# Shaping a minibinder for a bacterial target

The target is a bacterial mannosyl-glycoprotein endo-beta-N-acetylglucosamidase-like domain-containing protein.

Target sequence: MALGVTSEEQLEAFLLQNNHHIGLSTARHLARLYIEESAIEGVNPDVAFTQMCLETGFLRFGGDVDSQQHNYCGLGVTGKGEKGLSFIDSRTGVRAHIQHLKAYASTEKLNTDLVDERFRFVERGSAEEIVDLTGKWATDTQYDKKIRSLLHRLGQI

Starting binder sequence: MSAYDKYAGHFGKSAEELDDKLLQKVYERAKKIAARFPEDSPQGKALKRHVEKIEKELEKRASQ

This is the structural model for those sequences.
Amino acid sequence: MALGVTSEEQLEAFLLQNNHHIGLSTARHLARLYIEESAIEGVNPDVAFTQMCLETGFLRFGGDVDSQQHNYCGLGVTGKGEKGLSFIDSRTGVRAHIQHLKAYASTEKLNTDLVDERFRFVERGSAEEIVDLTGKWATDTQYDKKIRSLLHRLGQI
Amino acid sequence: MSAYDKYAGHFGKSAEELDDKLLQKVYERAKKIAARFPEDSPQGKALKRHVEKIEKELEKRASQ
Repeated sequence: MALGVTSEEQLEAFLLQNNHHIGLSTARHLARLYIEESAIEGVNPDVAFTQMCLETGFLRFGGDVDSQQHNYCGLGVTGKGEKGLSFIDSRTGVRAHIQHLKAYASTEKLNTDLVDERFRFVERGSAEEIVDLTGKWATDTQYDKKIRSLLHRLGQI
Repeated sequence: MSAYDKYAGHFGKSAEELDDKLLQKVYERAKKIAARFPEDSPQGKALKRHVEKIEKELEKRASQ
């Protein structure tokens, strides 16, 4: 599992710089959640956070998933008008995202109770590097390049 | 080029693959996060194992 190097303050700043409509407390809370939940499961928080930014348009949402679902990575979105999964709060939504990413990245057991209802559909360990997420996590042929670009931008904060 | 540019794209990099500066930065963060959870909690135990793995690599480098 990967180690991240950014601070909560860098993640917060990155989000606010890319979406000026987000409240400071919201950005701070999400940055903390991603750092904590990623560390607990041994997932790179820099990757998970930038993936959230890509998937939600820096929390603008505006696709099939609305912000009240706390669905930060498009879990259960079928493209047939379904809104995807909903979680009771931000921590649970972040936890589900981290669990789903761990499912792709590793065959190791979860250190938290399962909240990702789509976990069982993932071929465990099938995407151990960012490049492997293209075609598996998303159909976008540029998916890994978009995440890598966001990681580069994050590293400049 | 920032120090992070060397790390960018590494999804599964282990402690022994990080340079000394990055490993120390990651170690300090891991300790701060671990302190937020009771040591006997499932989360605290997982984080303690994580910190101990980093400590072993740091100790190995100090003895070389």

All structures and outcomes here are computed predictions, not experimental measurements.

## 1. Asp5Glu and Arg29Gln

In the starting binder, our first reference, Asp5 (helix 1) grazes target His152, while Arg29 (helix 2) hydrogen-bonds to the target backbone at Gly4 and Thr6 and rests on Ile35. What do these replacements do?

Prediction: The modelled interface improves, and this candidate becomes the reference. Glu5 hydrogen-bonds to target His152, Gln29 keeps the Thr6 and Ile35 contacts, and binder Lys25 gains a hydrogen bond to target Gln10. Either replacement could be responsible.

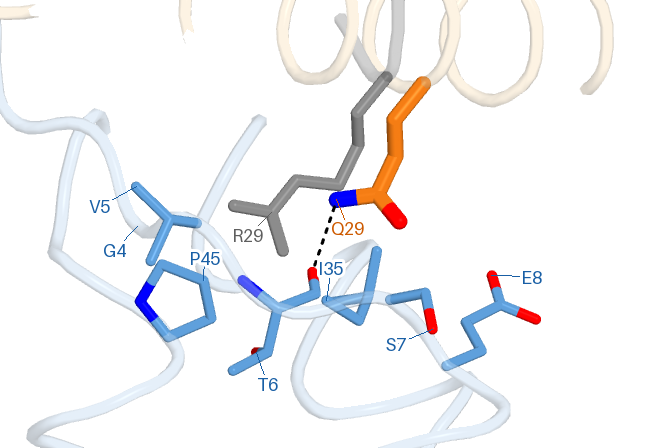
Arg29Gln, with the old side chain gray, the new one orange, and target residues including Gly4, Thr6 and Ile35 blue. Only one of the repeated predictions is pictured each time, with dashes for its possible hydrogen bonds; the text goes by what most predictions agree on, which may be fewer bonds.

## 2. Phe11Val, Gly12Ala, Ile33Met and Phe37Ser

Binder loop residue Phe11 lies against a target patch including Val47, Leu101, Ala105 and Ile130; Gly12 brushes target Met1 and Ala2. Binder Ile33 and Phe37 together cover target Ile35, Glu36, Ala39 and Ile40. How does changing both regions fare?

Prediction: The candidate is inferior by the score and is dropped. Val11 gains backbone hydrogen bonds with target Asn44 and Glu128 but covers less of the patch, and Ser37 loses target Ile40. Lost nonpolar packing may outweigh the new bonds.

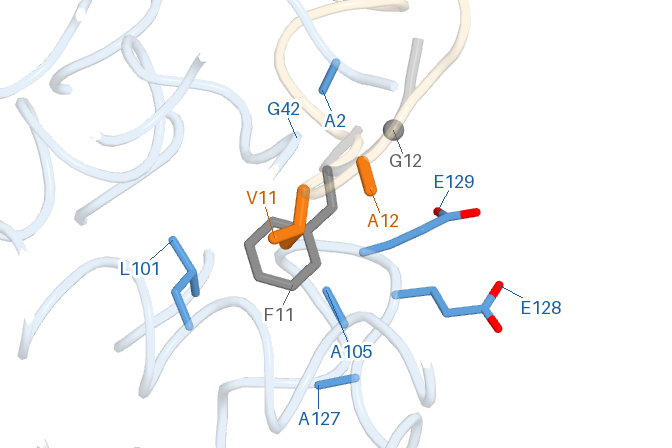
Phe11Val and Gly12Ala near target Leu101, Ala105 and Glu128.

## 3. Phe11Asn, Gly12Met and Ser14Tyr

Binder Phe11 occupies that same patch, while its loop neighbors Gly12 and Ser14 skim the target's N-terminus. What follows from this remodelling?

Prediction: It is expected to enhance affinity and becomes the reference. Asn11 hydrogen-bonds to the target backbone at Asn44, Ala127, Glu128 and Glu129. Met12 settles against target Gly42, Val43, Lys102, Ala105 and Ser106, while Tyr14 makes little contact. Both bonding and added packing plausibly contribute.

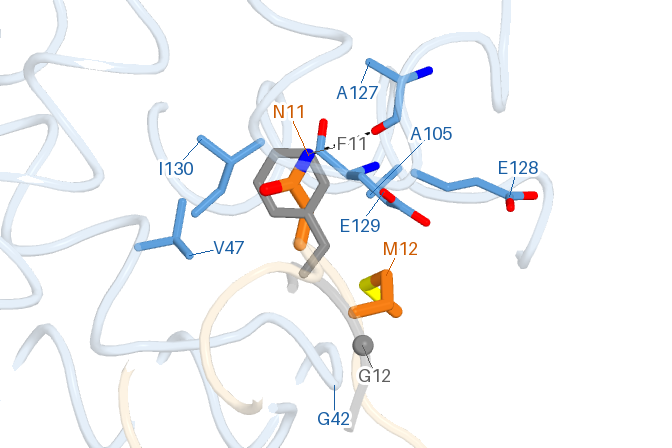
Phe11Asn and Gly12Met near target Gly42, Ala105 and Glu128.

## 4. Gln29Ser and Arg36Lys

On binder helix 2, Gln29 bonds to the target's Thr6 backbone, and Arg36 forms salt bridges with target Glu8 and Glu36. Can shorter polar side chains serve?

Prediction: The modelled interface deteriorates sharply, leaving no reliable binding pose, so the reference stays. Lysine keeps the charge but may lack arginine's reach, although Ser29 could also be at fault.

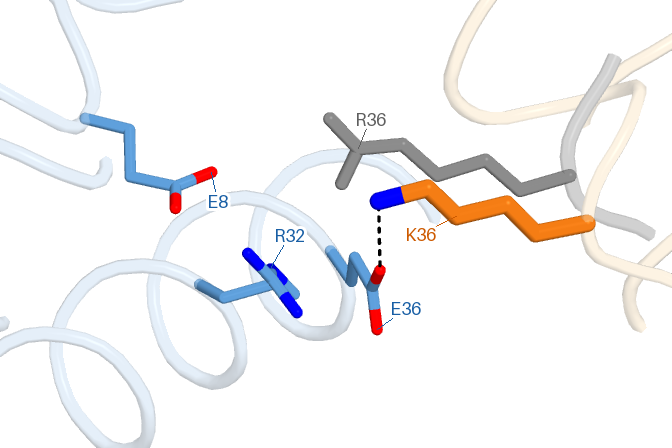
Arg36Lys near target Glu8, Arg32 and Glu36.

## 5. Leu22Ile

Leu22, on binder helix 2, leans against target Val5. Does its branching matter?

Prediction: The replacement is predicted to be harmless but offers no clear gain, so leucine stays. Ile22 also meets Val5, suggesting that either hydrophobic shape fits.

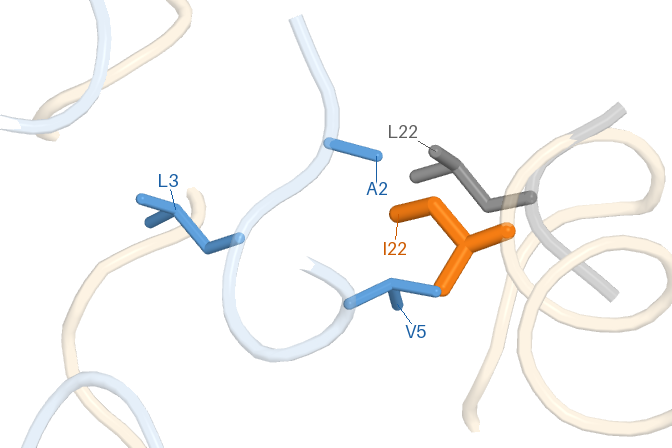
Leu22Ile near target Ala2, Leu3 and Val5.

## 6. Phe37Glu and His50Asp

Binder loop residue Phe37 covers target Glu36 and Ile40, and His50 (helix 3) touches target Leu3. How do acidic side chains fare here?

Prediction: They are predicted to be very harmful and are discarded. No convincing pose emerges. Negative charge near target Glu36 and lost aromatic packing are possible causes, but neither replacement is tested alone.

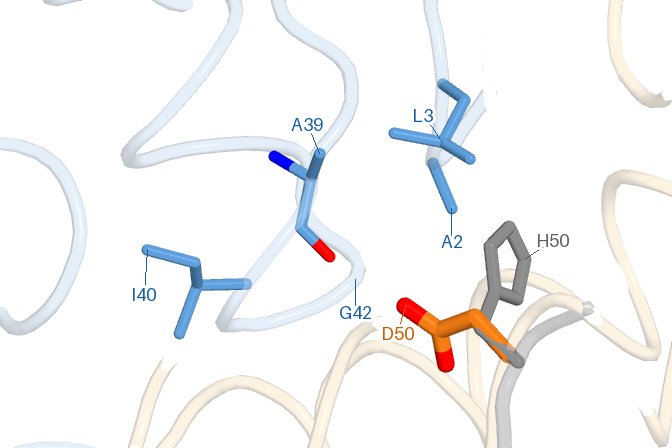
His50Asp, overlaid on the reference pose, near target Leu3, Ala39 and Ile40.

## 7. Arg36Gln

Binder Arg36 pairs with target Glu8 and Glu36 but also sits near the target's positive Arg32. What happens with a neutral side chain?

Prediction: Affinity is expected to fall steeply, and arginine stays. The binder cannot be placed with confidence. This lone replacement suggests that the salt bridges matter more than any repulsion from Arg32.

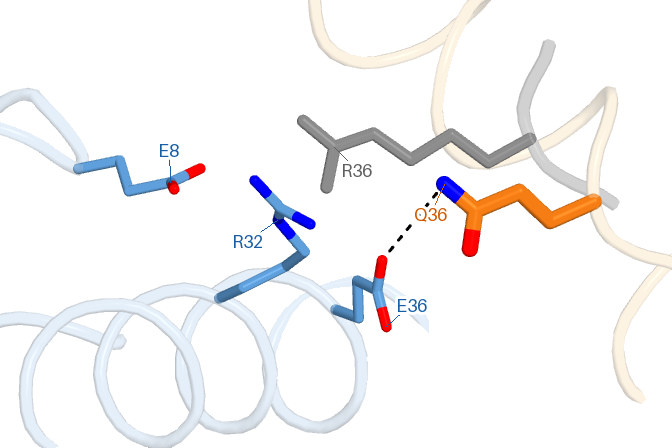
Arg36Gln near target Glu8, Arg32 and Glu36.

## 8. Tyr7Leu, Ala8Gly, Val26Pro and Arg36His

On binder helix 1, Tyr7 touches target Val5 and Ala8 makes only glancing contacts. On helix 2, Val26 meets target Leu3 and Arg36 holds its salt bridges. What does altering both helices bring?

Prediction: This candidate is far inferior by the score, has no dependable pose and is dropped. Glycine and proline may destabilize the helices, and mostly neutral histidine probably cannot sustain the salt bridges.

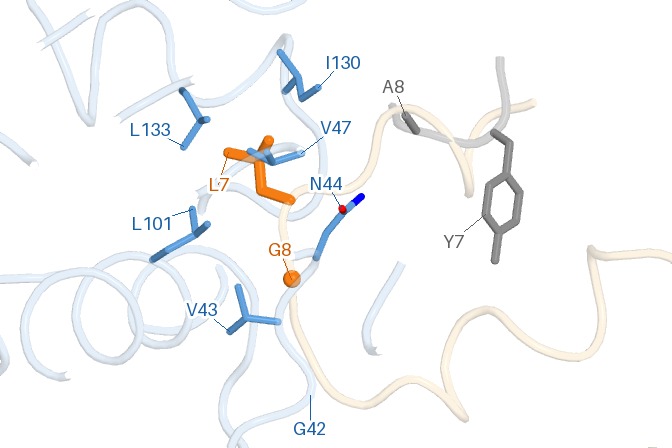
Tyr7Leu and Ala8Gly, overlaid on the reference pose, near target Asn44, Val47 and Ile130.

## 9. Gln29Tyr

Binder Gln29 hydrogen-bonds to the backbone of target Thr6. Can tyrosine take its place?

Prediction: Tyrosine is expected to reduce affinity greatly, so glutamine remains. Tyr29 lies against target Gly4 without the Thr6 bond. A rigid ring probably cannot position a donor as flexible glutamine or arginine can.

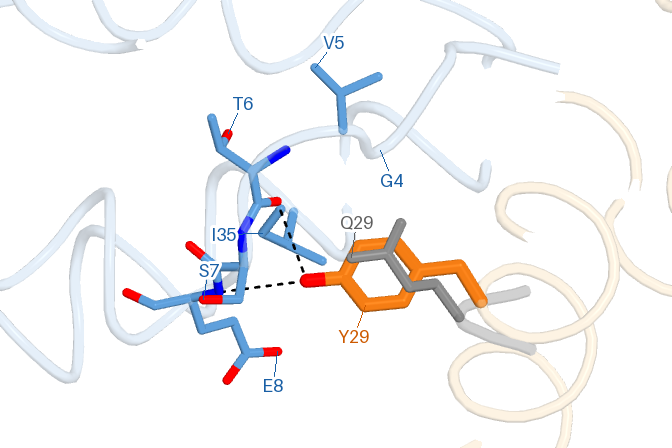
Gln29Tyr near target Gly4, Thr6 and Ile35.

## 10. Lys25Trp and Gln29Phe

From binder helix 2, Lys25 and Gln29 bond to the target backbone at Val5 and Thr6, respectively. How does an aromatic pair compare?

Prediction: The modelled interface deteriorates markedly, and the reference stands. Trp25 only grazes target Gly4, while Phe29 contacts target Leu3 and Ile35. That packing apparently cannot repay the lost hydrogen bonds.

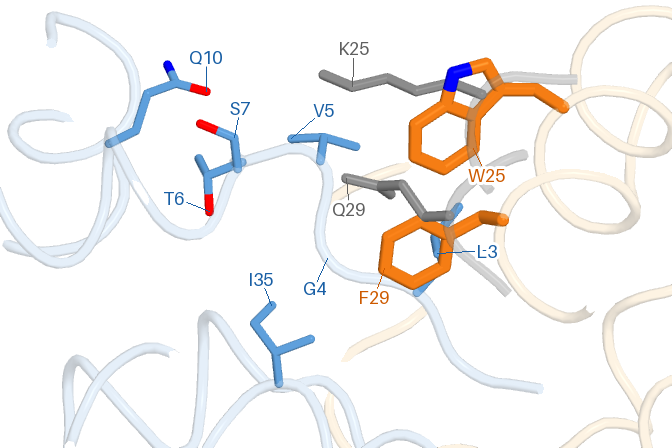
Lys25Trp and Gln29Phe near target Leu3, Val5, Thr6 and Ile35.

## 11. Met12Tyr

Binder Met12 nestles among target Gly42, Val43, Lys102, Ala105 and Ser106. Does a ring suit this site?

Prediction: The replacement is predicted to be harmful and is not kept. Tyr12 retains most contacts but trades target Lys102 for Glu108. Flexible methionine may fit more closely, though the contacts do not settle why.

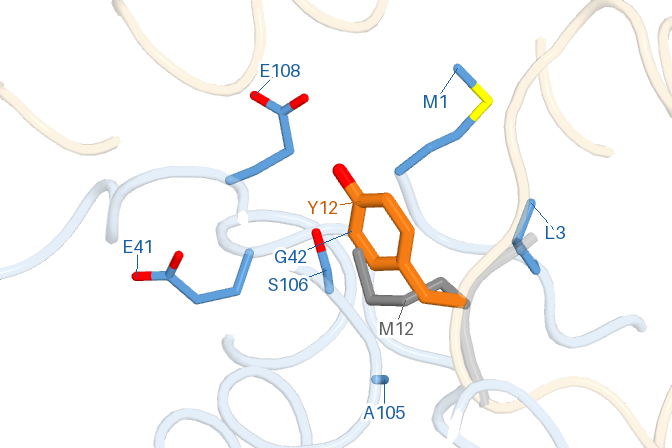
Met12Tyr near target Gly42, Ala105, Ser106 and Glu108.

## 12. Tyr14Phe, Gln29Phe, Phe37Lys and Ala46Gly

In the binder, Tyr14 brushes target Ser106 and Glu108, Gln29 bonds to target Thr6, Phe37 covers target Glu36 and Ile40, and Ala46 (helix 3) meets target Asn111. What is the combined effect?

Prediction: By the score, the candidate is far inferior, and it is set aside. With no trustworthy pose, the cause is uncertain, but the earlier aromatic replacements at position 29 make Phe29 a suspect.

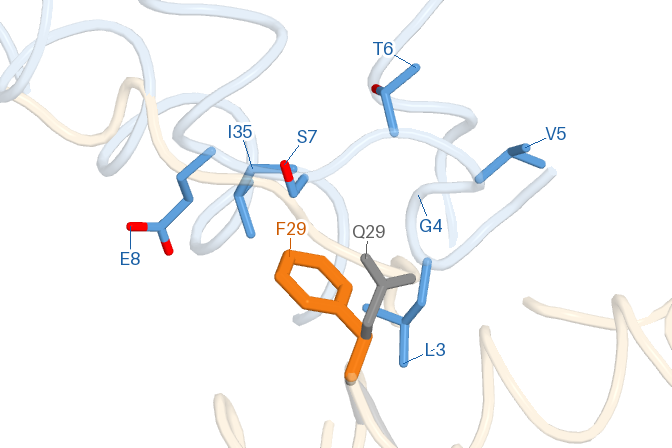
Gln29Phe, overlaid on the reference pose, near target Gly4, Thr6 and Ile35.

## 13. Lys13Ile

Binder loop residue Lys13 rests on target Ala2. What does a branched, nonpolar side chain do here?

Prediction: Isoleucine is predicted to be helpful and joins the reference. It contacts target Leu3 and Asn44, and its backbone bonds with that of target Gly42. Branching may favor a loop shape that permits this bond, offsetting packing lost at binder Tyr4 and Val26.

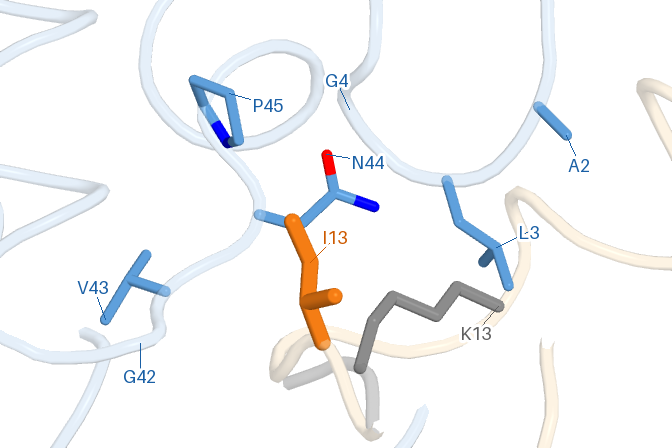
Lys13Ile near target Ala2, Leu3, Gly42 and Asn44.

## 14. Tyr7Ile, His10Glu, Ile13Arg and Leu22Trp

Binder Tyr7 now lacks a steady contact, and Leu22 skims target Val5. The backbones of binder His10 and Ile13 bond to target Asn44 and Gly42, respectively. How does the interface respond?

Prediction: The modelled interface deteriorates severely, so the reference holds. The binder shifts, with Ile7 taking over the site of binder Asn11 and Arg13 making no stable contact. Glu10 pairs with target Lys102 but approaches target Glu41 and Glu108. Loop displacement and repulsion may both contribute.

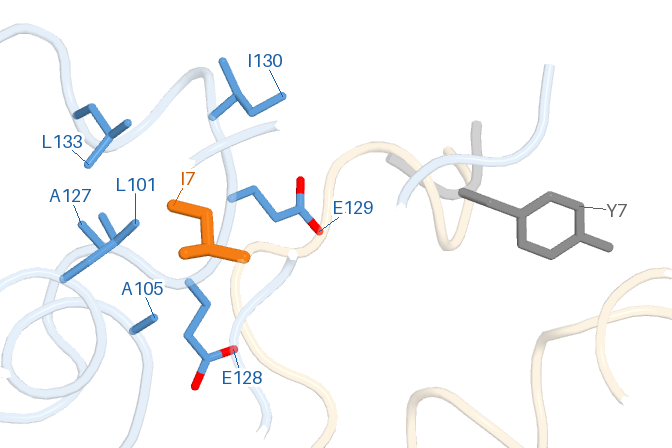
Tyr7Ile, with the old binder overlaid on the new pose, near target Leu101, Ala105 and Glu128.

## 15. Ala8Leu, Asn11Pro, Ile33Val and His50Asn

Binder Ala8 and His50 lie loosely by target Leu151 and Ala39, respectively. Binder Asn11 bonds to the target backbone at Asn44 and Ala127 through Glu129, and Ile33 covers target Ile35, Glu36 and Ala39. What comes of these replacements?

Prediction: The candidate is superior by the score and becomes the reference. Leu8 packs against target Leu151, and Asn50 bonds to the target's Ala39 backbone. Pro11 keeps the Asn44 bond and contacts target Leu101, Ala105, Glu129 and Ile130. Val33 loses target Ile35, while binder Glu5 gains a salt bridge with target Arg148. New contacts and a stiffer loop may help, but no replacement can be credited alone.

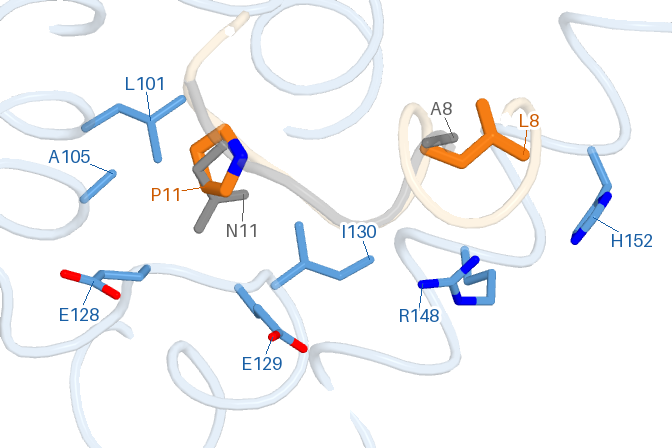
Asn11Pro and Ala8Leu near target Leu101, Ile130 and Arg148.

## 16. Pro11Glu

Binder Pro11 sits against target Leu101, Ala105, Glu129 and Ile130 and bonds to the target's Asn44 backbone. How does glutamate compare?

Prediction: It is expected to reduce affinity substantially, so proline stays. The pose shifts, and Glu11 packs only against target Glu129. A carboxylate probably suits this nonpolar, acid-rimmed patch poorly.

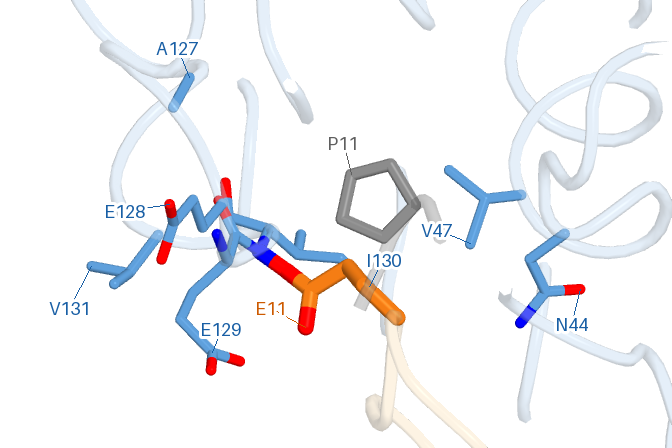
Pro11Glu near target Asn44, Glu128, Glu129 and Ile130.

## What the predictions favor

Candidate 15 is the best overall, far superior to the start by the score, with a confidently modelled interface. It accumulates Asp5Glu, Ala8Leu, Phe11Pro, Gly12Met, Lys13Ile, Ser14Tyr, Arg29Gln, Ile33Val and His50Asn.

Final binder sequence: MSAYEKYLGHPMIYAEELDDKLLQKVYEQAKKVAARFPEDSPQGKALKRNVEKIEKELEKRASQ

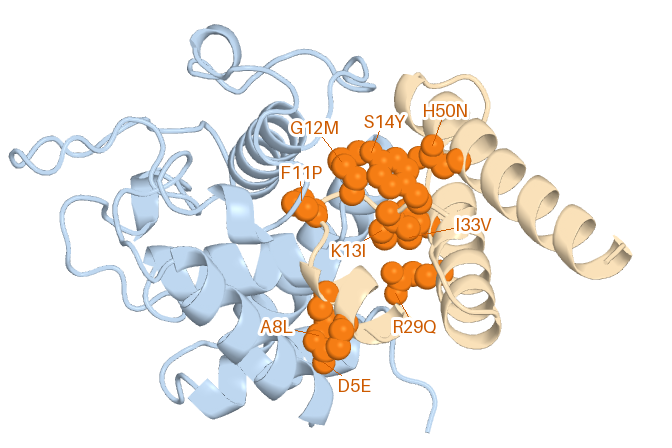
The final complex, with the target pale blue, the binder pale orange, and side chains that differ from the start as orange spheres.

The predictions favor a binder loop whose backbone bonds to target Gly42 and Asn44. Within it, they favor an uncharged residue such as proline or asparagine at position 11, methionine over tyrosine at 12, and isoleucine over lysine at 13.

On binder helix 2, they favor a flexible hydrogen-bond donor such as Gln29 facing target Thr6, and Arg36 bridging target Glu8 and Glu36. Position 22 accepts leucine or isoleucine. Support for nonpolar Leu8 and Phe37, and for polar Glu5 and Asn50, comes only from combined replacements.

The clearest things to avoid in the binder are glutamate at 11, aromatic rings at 29 and the loss of arginine at 36.